Researcher: The target is large ribosomal subunit protein uL10 from Candidatus Woykebacteria.

Target sequence: MAKVTKEKKVQIVKSLQDKFSKSVGLVLTDYHGLSVSQMQELKKELRPFNSEFTIAKNTLISRAATKAGTSIPGKTLAGPTAILFSYKEPIEAIKKLADFIKNWDLPKIKIGILEGTILPAERVLELSKIPGRTQLYANLASSLNSPIFGLVNTLNGNLRNLVYVLNAIKEANPPTGGAKGGAN

Starting minibinder sequence: SLEEKIIRLIKLIKIIEKLIKKVKKENSEDAFPIYIYLKQLKEVAIELLEDLEKKFKEKKHHH

A model of the two together, with the target as the first chain:
């Protein structure tokens, strides 16, 4: 009895470890309050985006994450946890999760992890506002004939830190049309 | 012209790379969404550059 249970826990940890290792982005959520039908609908909506939504015990998540080299703050693993694993396009998966939360006010985002950076719920929701790759390609292609490459328009999606981005662009590409005579 | 678009796109990619370095130097979670956006923009710009370069080579090969 106990031996069989330990073997099942080892397999669950190995499965989670594989998912952590393969993921390019993930979101930890509190699934408290989600119905079975809501949970299944979210899983269905994530499937086309190479993403899955997995419930697991916090101790097993902790072990799997440690083995995969993923750092999760301990406070995050309190209460019911479900993980969104995204394997190819994490921004698209995050957009779908954000739309689901907009409709149902659940699940609650605990944190996101993207490129080793731990993000609070607010920052994860900001990532949901980034334009998709197809839209970015189209915007760039249409903007190449413009004297001002349309970079501001391409960056302006739902990210509202426009002043910060414009200042960075001005420093990288001075508004005087170049450094003729070194004046800036 | 197609050549002018390629040159402009190369210059844009260099600007994006400088912006990525500046934002990464901030190393803050507040700037992280901008960093991710710039990285996606760079990847897409490189993909577009590769597509335009293929068209340019095909145009020359039809001599």

Modeller: All structures and binding changes here are computed predictions, not measurements.

Researcher: What does Tyr37Met + Glu47Ala do in the binder's second helix?

Modeller: The modelled interaction stays about the same, so the parent sequence is kept. Tyr37 lies against the target's Ile130, Pro131, Leu136 and Leu155 and hydrogen-bonds to its backbone, whereas methionine retains only Ile130. Ala47 nearly loses touch with target Tyr137. New contacts from binder Glu26 and Ala31 to target Tyr164 may compensate.

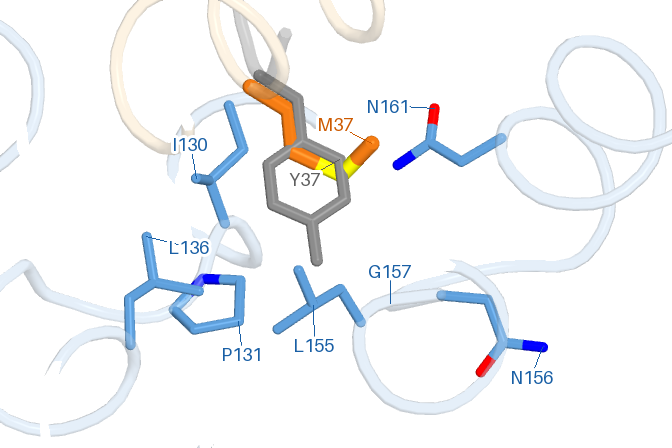
Tyr37Met near target Ile130, Pro131, Leu136 and Leu155, with the old side chain gray, the new one orange and target residues blue. Here and below, any dashes link polar atoms that lie close in one sampled model; the description keeps to bonds found in a majority of the models.

Researcher: And Glu29Met + Ala45Leu, in the same helix?

Modeller: This variant weakens the modelled interaction. Met29 extends from the target's Pro120 to Leu119 and Arg123, and Leu45 settles against target Leu140, while binder Pro33 leaves Arg123. Removing an acid near that arginine may cost more than the added packing returns.

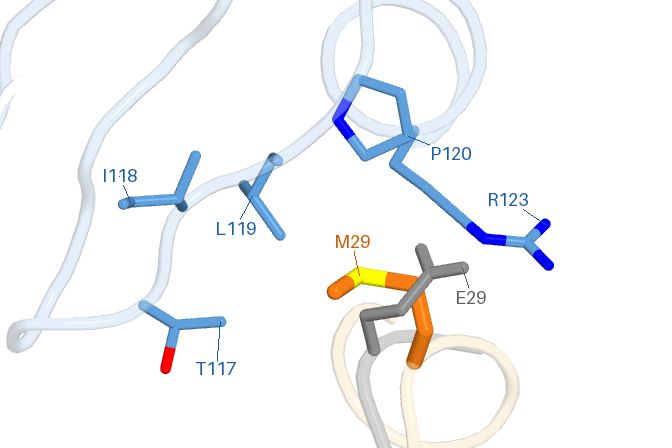
Glu29Met beside target Leu119, Pro120 and Arg123.

Researcher: What about Arg8Leu + Lys22Tyr, in the first helix?

Modeller: The modelled interaction gets weaker. Arg8 donates a hydrogen bond to the backbone of target Leu144; leucine instead meets target Phe149, and the binder shifts. Position 22 has no lasting target contact either way. Position 8 may prefer a long, positive side chain, though the mutations aren't separated.

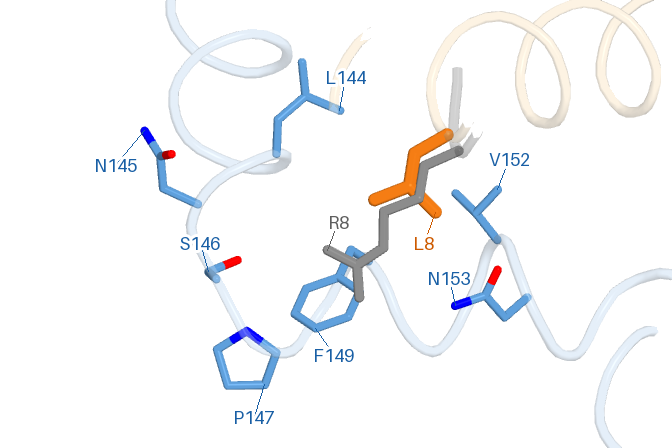
Arg8Leu with target Leu144 and Phe149.

Researcher: How does Ile15Lys + Leu41Asp fare?

Modeller: The modelled interaction becomes much weaker, and no reliable binding arrangement emerges. In the parent sequence, Leu41 rests on the target's Leu140 and Thr154, where burying aspartate's charge would probably be costly. Ile15 makes no stable target contact, but lysine there could disturb the binder's own fold.

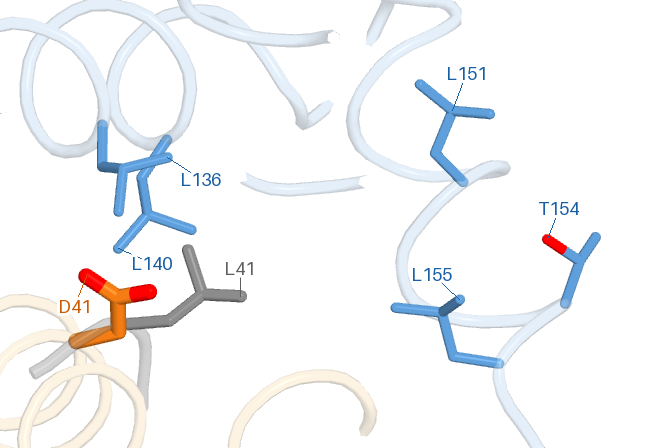
Leu41Asp among target Leu136, Leu140, Leu151, Thr154 and Leu155.

Researcher: What happens with Lys5Val + Tyr37Glu?

Modeller: A weaker modelled interaction results. Val5 touches target Leu144, as lysine does. Glu37 keeps target Ile130 and hydrogen-bonds to the backbone of Asn156, but gives up Pro131, Leu136 and Leu155. Binder Tyr35 gains a hydrogen bond to target Glu115. Since the Met37 variant tolerates similar losses, the trouble may be the charge in oily surroundings, or the change at position 5.

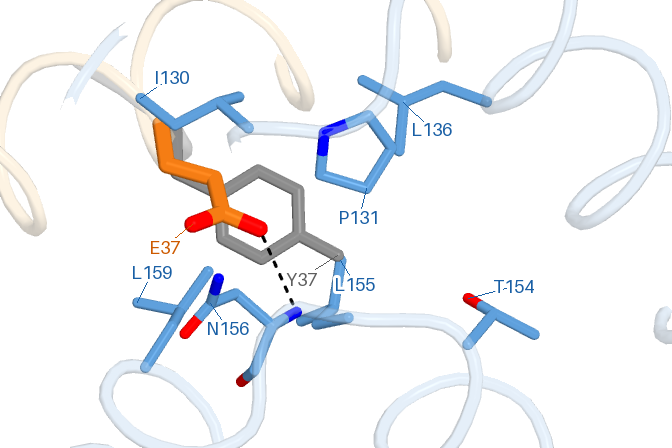
Tyr37Glu near target Ile130, Pro131, Leu155 and Asn156.

Researcher: And Phe32Leu + Glu43Val, both in the second helix?

Modeller: They make the modelled interaction weaker. Phe32 covers the target's strand residues Leu114, Thr117 and Leu119, and the smaller leucine trades Leu114 for Glu115. Val43 only grazes target Arg133, with which Glu43 forms a salt bridge, and binder Pro33 loses target Arg123. Poorer coverage of the strands or the loss of a polar partner for Arg133 could each contribute.

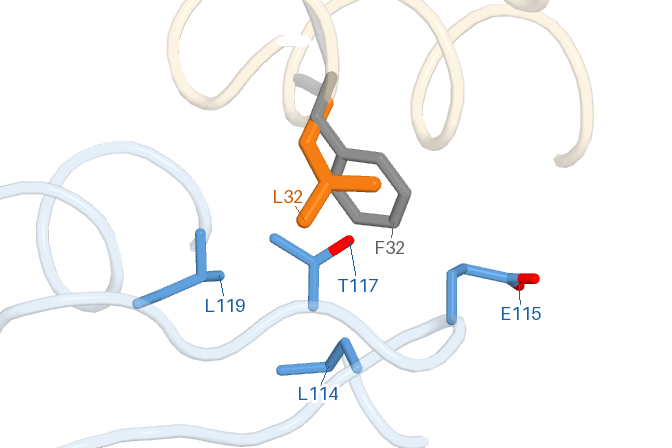
Phe32Leu against target Leu114, Glu115, Thr117 and Leu119.

Researcher: What comes of Lys39Tyr + Val44Ile?

Modeller: The modelled interaction weakens sharply, leaving the binder's placement uncertain. In the parent sequence, Lys39 forms a salt bridge with target Glu115, which tyrosine cannot do. Val44 nestles among the target's Arg133, Leu136 and Tyr137, where isoleucine might be too large. Without a trustworthy structure, both explanations are tentative.

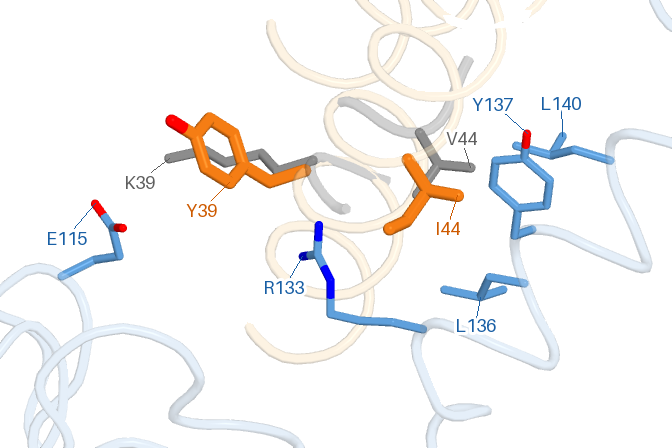
Val44Ile and Lys39Tyr with target Glu115, Arg133, Leu136 and Tyr137.

Researcher: What about Arg8Lys + Pro33Val, one in each helix?

Modeller: The modelled interaction gets stronger, and this variant becomes the parent sequence. Lys8 keeps the charge but loses the backbone hydrogen bond to target Leu144, so that bond looks dispensable. Where Pro33 touches the target's Arg123, Glu126 and Leu127, valine holds just Leu127. The binder repositions, with its Tyr35 hydrogen-bonding to target Glu115 and its Asp51 leaning on target Tyr137. Replacing proline might steady the helix, but neither mutation can be credited alone.

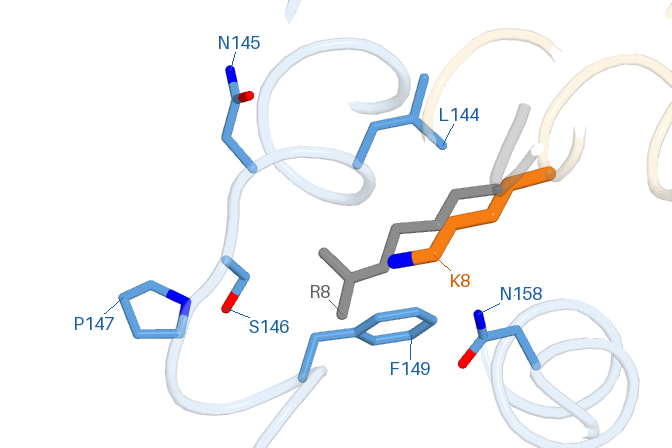
Arg8Lys near target Leu144, Asn145 and Phe149.

Researcher: How does Leu9Val + Asp51Tyr compare with that parent sequence?

Modeller: Its modelled interaction is weaker. The shorter Val9 scarcely reaches target Leu144, which Leu9 contacts well. Tyr51 gives up aspartate's hydrogen bond and packing with target Tyr137. Binder Glu47 also leaves Tyr137 and pairs with target Arg133. New contacts from binder Leu12 and Leu48 to the target's Leu140 and Leu144, respectively, apparently fail to compensate.

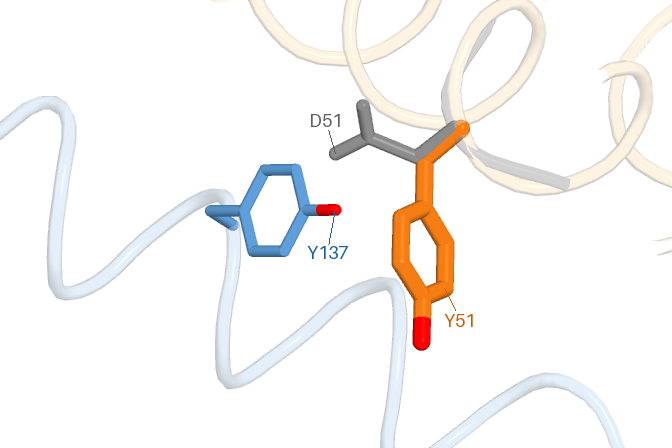
Asp51Tyr beside target Tyr137, with the old binder overlaid on the new pose.

Researcher: And Ile16Leu + Ile36Val?

Modeller: There is little change in the modelled interaction, and the parent sequence stands. Neither residue at position 16 consistently touches the target. Val36 preserves isoleucine's contacts with target Ile91 and Leu127 and adds Ile130, so this hydrophobic patch seems to accept either branched side chain. Binder Val33 gains target Glu126, while Asp51 loses its packing on target Tyr137.

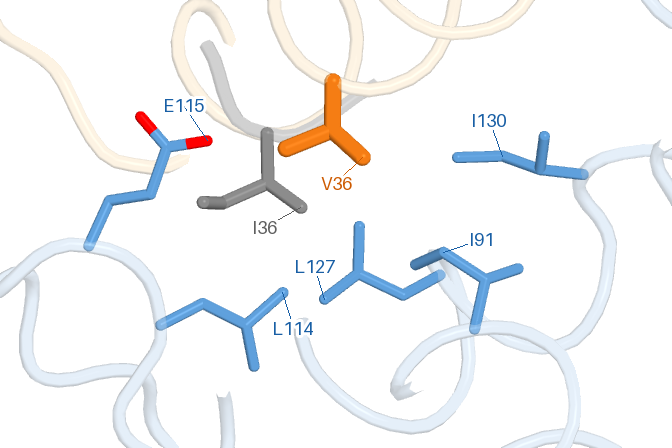
Ile36Val among target Ile91, Leu127 and Ile130.

Researcher: What does Lys5Leu + Glu26Leu do in the first helix?

Modeller: It weakens the modelled interaction. In the current parent sequence, Lys5 both touches target Leu144 and hydrogen-bonds to Asn145; leucine keeps only the packing. The binder shifts, bringing the previously unengaged position 26 onto target Ile169, and binder Ile34 onto target Val165. Together with the Val5 variant, this suggests that lysine's polar tip is useful.

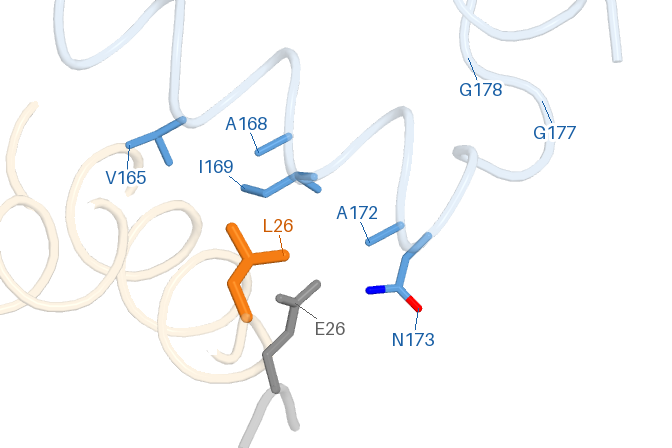
Glu26Leu near target Val165, Ala168 and Ile169.

Researcher: What about Ile16Tyr + Leu48Ala?

Modeller: The modelled interaction is far weaker. Leu48 spans the target's Tyr137, Leu140 and Ala141, but alanine reaches only Tyr137. Tyr16 merely brushes target Val152. Binder Leu41 loses target Leu140, and binder Gln40 loses target Arg133 and its hydrogen bond to the Pro131 backbone, although the first helix picks up contacts. A gap left by Leu48 is a plausible cause, but the bulky tyrosine could also disrupt the fit.

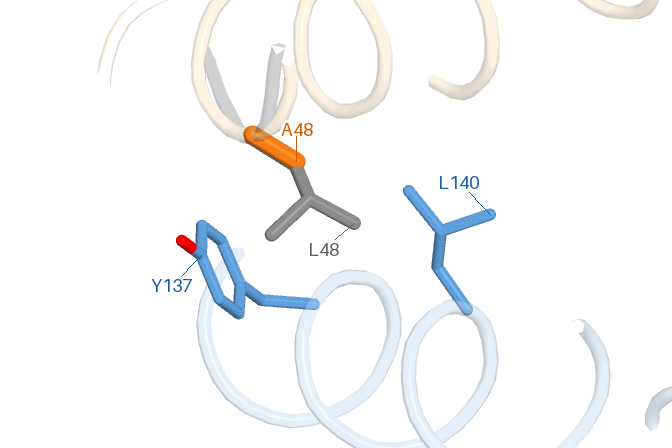
Leu48Ala facing target Tyr137 and Leu140, with the old binder overlaid on the new pose.

Researcher: And Glu26Met + Gln40Tyr?

Modeller: The modelled interaction holds roughly level, so neither mutation is carried forward. Position 26 still has no regular target partner. Tyr40 keeps glutamine's contacts with target Ile91, Arg133 and Leu136, adds Ile130, and exchanges the Pro131 hydrogen bond for bonds to Glu92 and the Arg133 backbone. As the binder shifts, its Val44 meets target Leu140 and its Glu47 pairs with Arg133. The added contacts bring no clear predicted benefit.

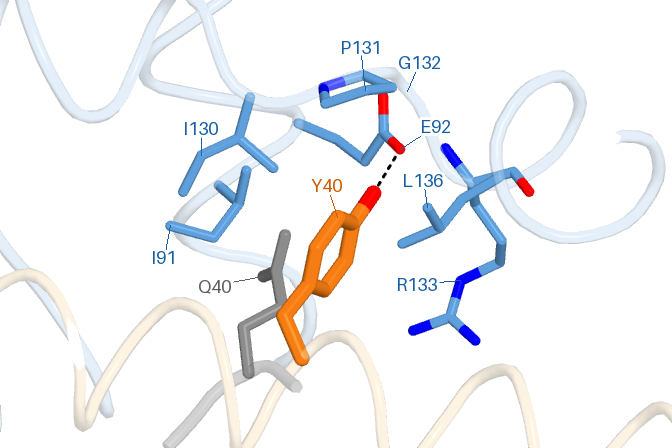
Gln40Tyr among target Ile91, Glu92, Pro131, Arg133 and Leu136.

Researcher: How does Glu29Gln + Phe32Tyr turn out?

Modeller: Here the modelled interaction gets weaker. Gln29 stays against target Pro120 and Arg123 but lacks the salt bridge Glu29 now makes with that arginine. Tyr32 keeps target Thr117 and loses Leu114 and Leu119, perhaps because its hydroxyl suits that oily surface poorly. The binder moves, and its Tyr35 loses the hydrogen bond to target Glu115. This echoes the Met29 and Leu32 variants, though neither position is changed alone.

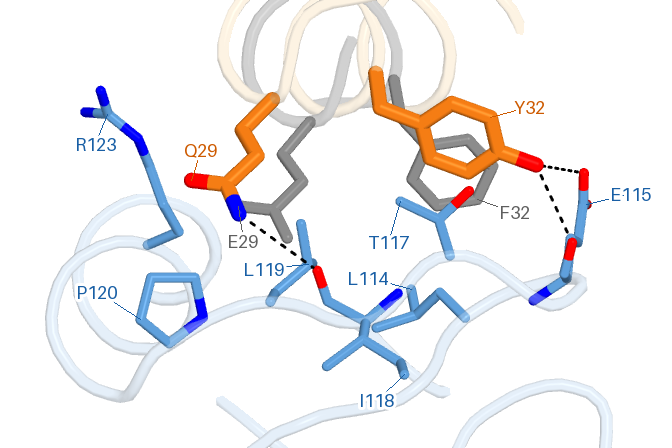
Phe32Tyr and Glu29Gln with target Leu114, Thr117, Leu119, Pro120 and Arg123, with the old binder overlaid on the new pose.

Researcher: What happens with Leu12Ile + Glu43Ser?

Modeller: The modelled interaction strengthens, making this variant the parent sequence. Leu12 only skims target Leu140, whereas Ile12, in a shifted arrangement, sits against target Leu151 and Leu155. Ser43 replaces the salt bridge to target Arg133 with a hydrogen bond, and binder Glu47 takes over the charge pairing. Binder Gln40 and Asp51 lose packing on target Arg133 and Tyr137, respectively. Better hydrophobic contact and retained polar partners for Arg133 could both help.

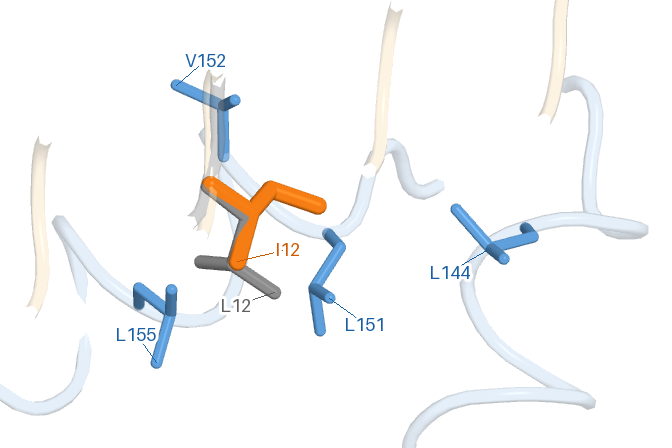
Leu12Ile near target Leu151 and Leu155, with the old binder overlaid on the new pose.

Researcher: Which design is best overall?

Modeller: The one carrying Arg8Lys + Leu12Ile + Pro33Val + Glu43Ser. Its modelled interaction is stronger than the starting design's, and its interface is predicted with confidence.

Final sequence: SLEEKIIKLIKIIKIIEKLIKKVKKENSEDAFVIYIYLKQLKSVAIELLEDLEKKFKEKKHHH

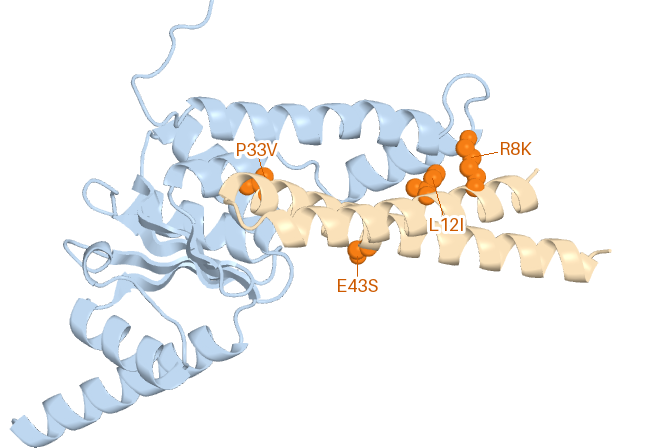
The final complex, with the target pale blue, the binder pale orange and side chains that differ from the start as orange spheres.

Researcher: What does this target want from a binder?

Modeller: The mutations come in pairs, so individual preferences are inferred. The predictions favor a hydrophobic face along the binder's second helix: Phe32 on the target's strands, a branched side chain at 36 on target Ile91 and Leu127, and Leu41, a compact Val44 and Leu48 along the target helix bearing Leu140. They also favor valine over proline at 33, with Leu9 and Ile12 covering target leucines from the first helix.

Around that face, they favor complementary polar groups: lysines at binder positions 5 and 8, Glu29 for target Arg123, Lys39 for target Glu115, Ser43 and Glu47 for target Arg133, and Asp51 for target Tyr137. Position 37 appears to tolerate tyrosine or methionine, and 40 glutamine or tyrosine.

They disfavor acids at 37 or 41, shortening Leu9 or Leu48, altering Phe32, and exchanging those polar partners for hydrophobic side chains merely to add contact.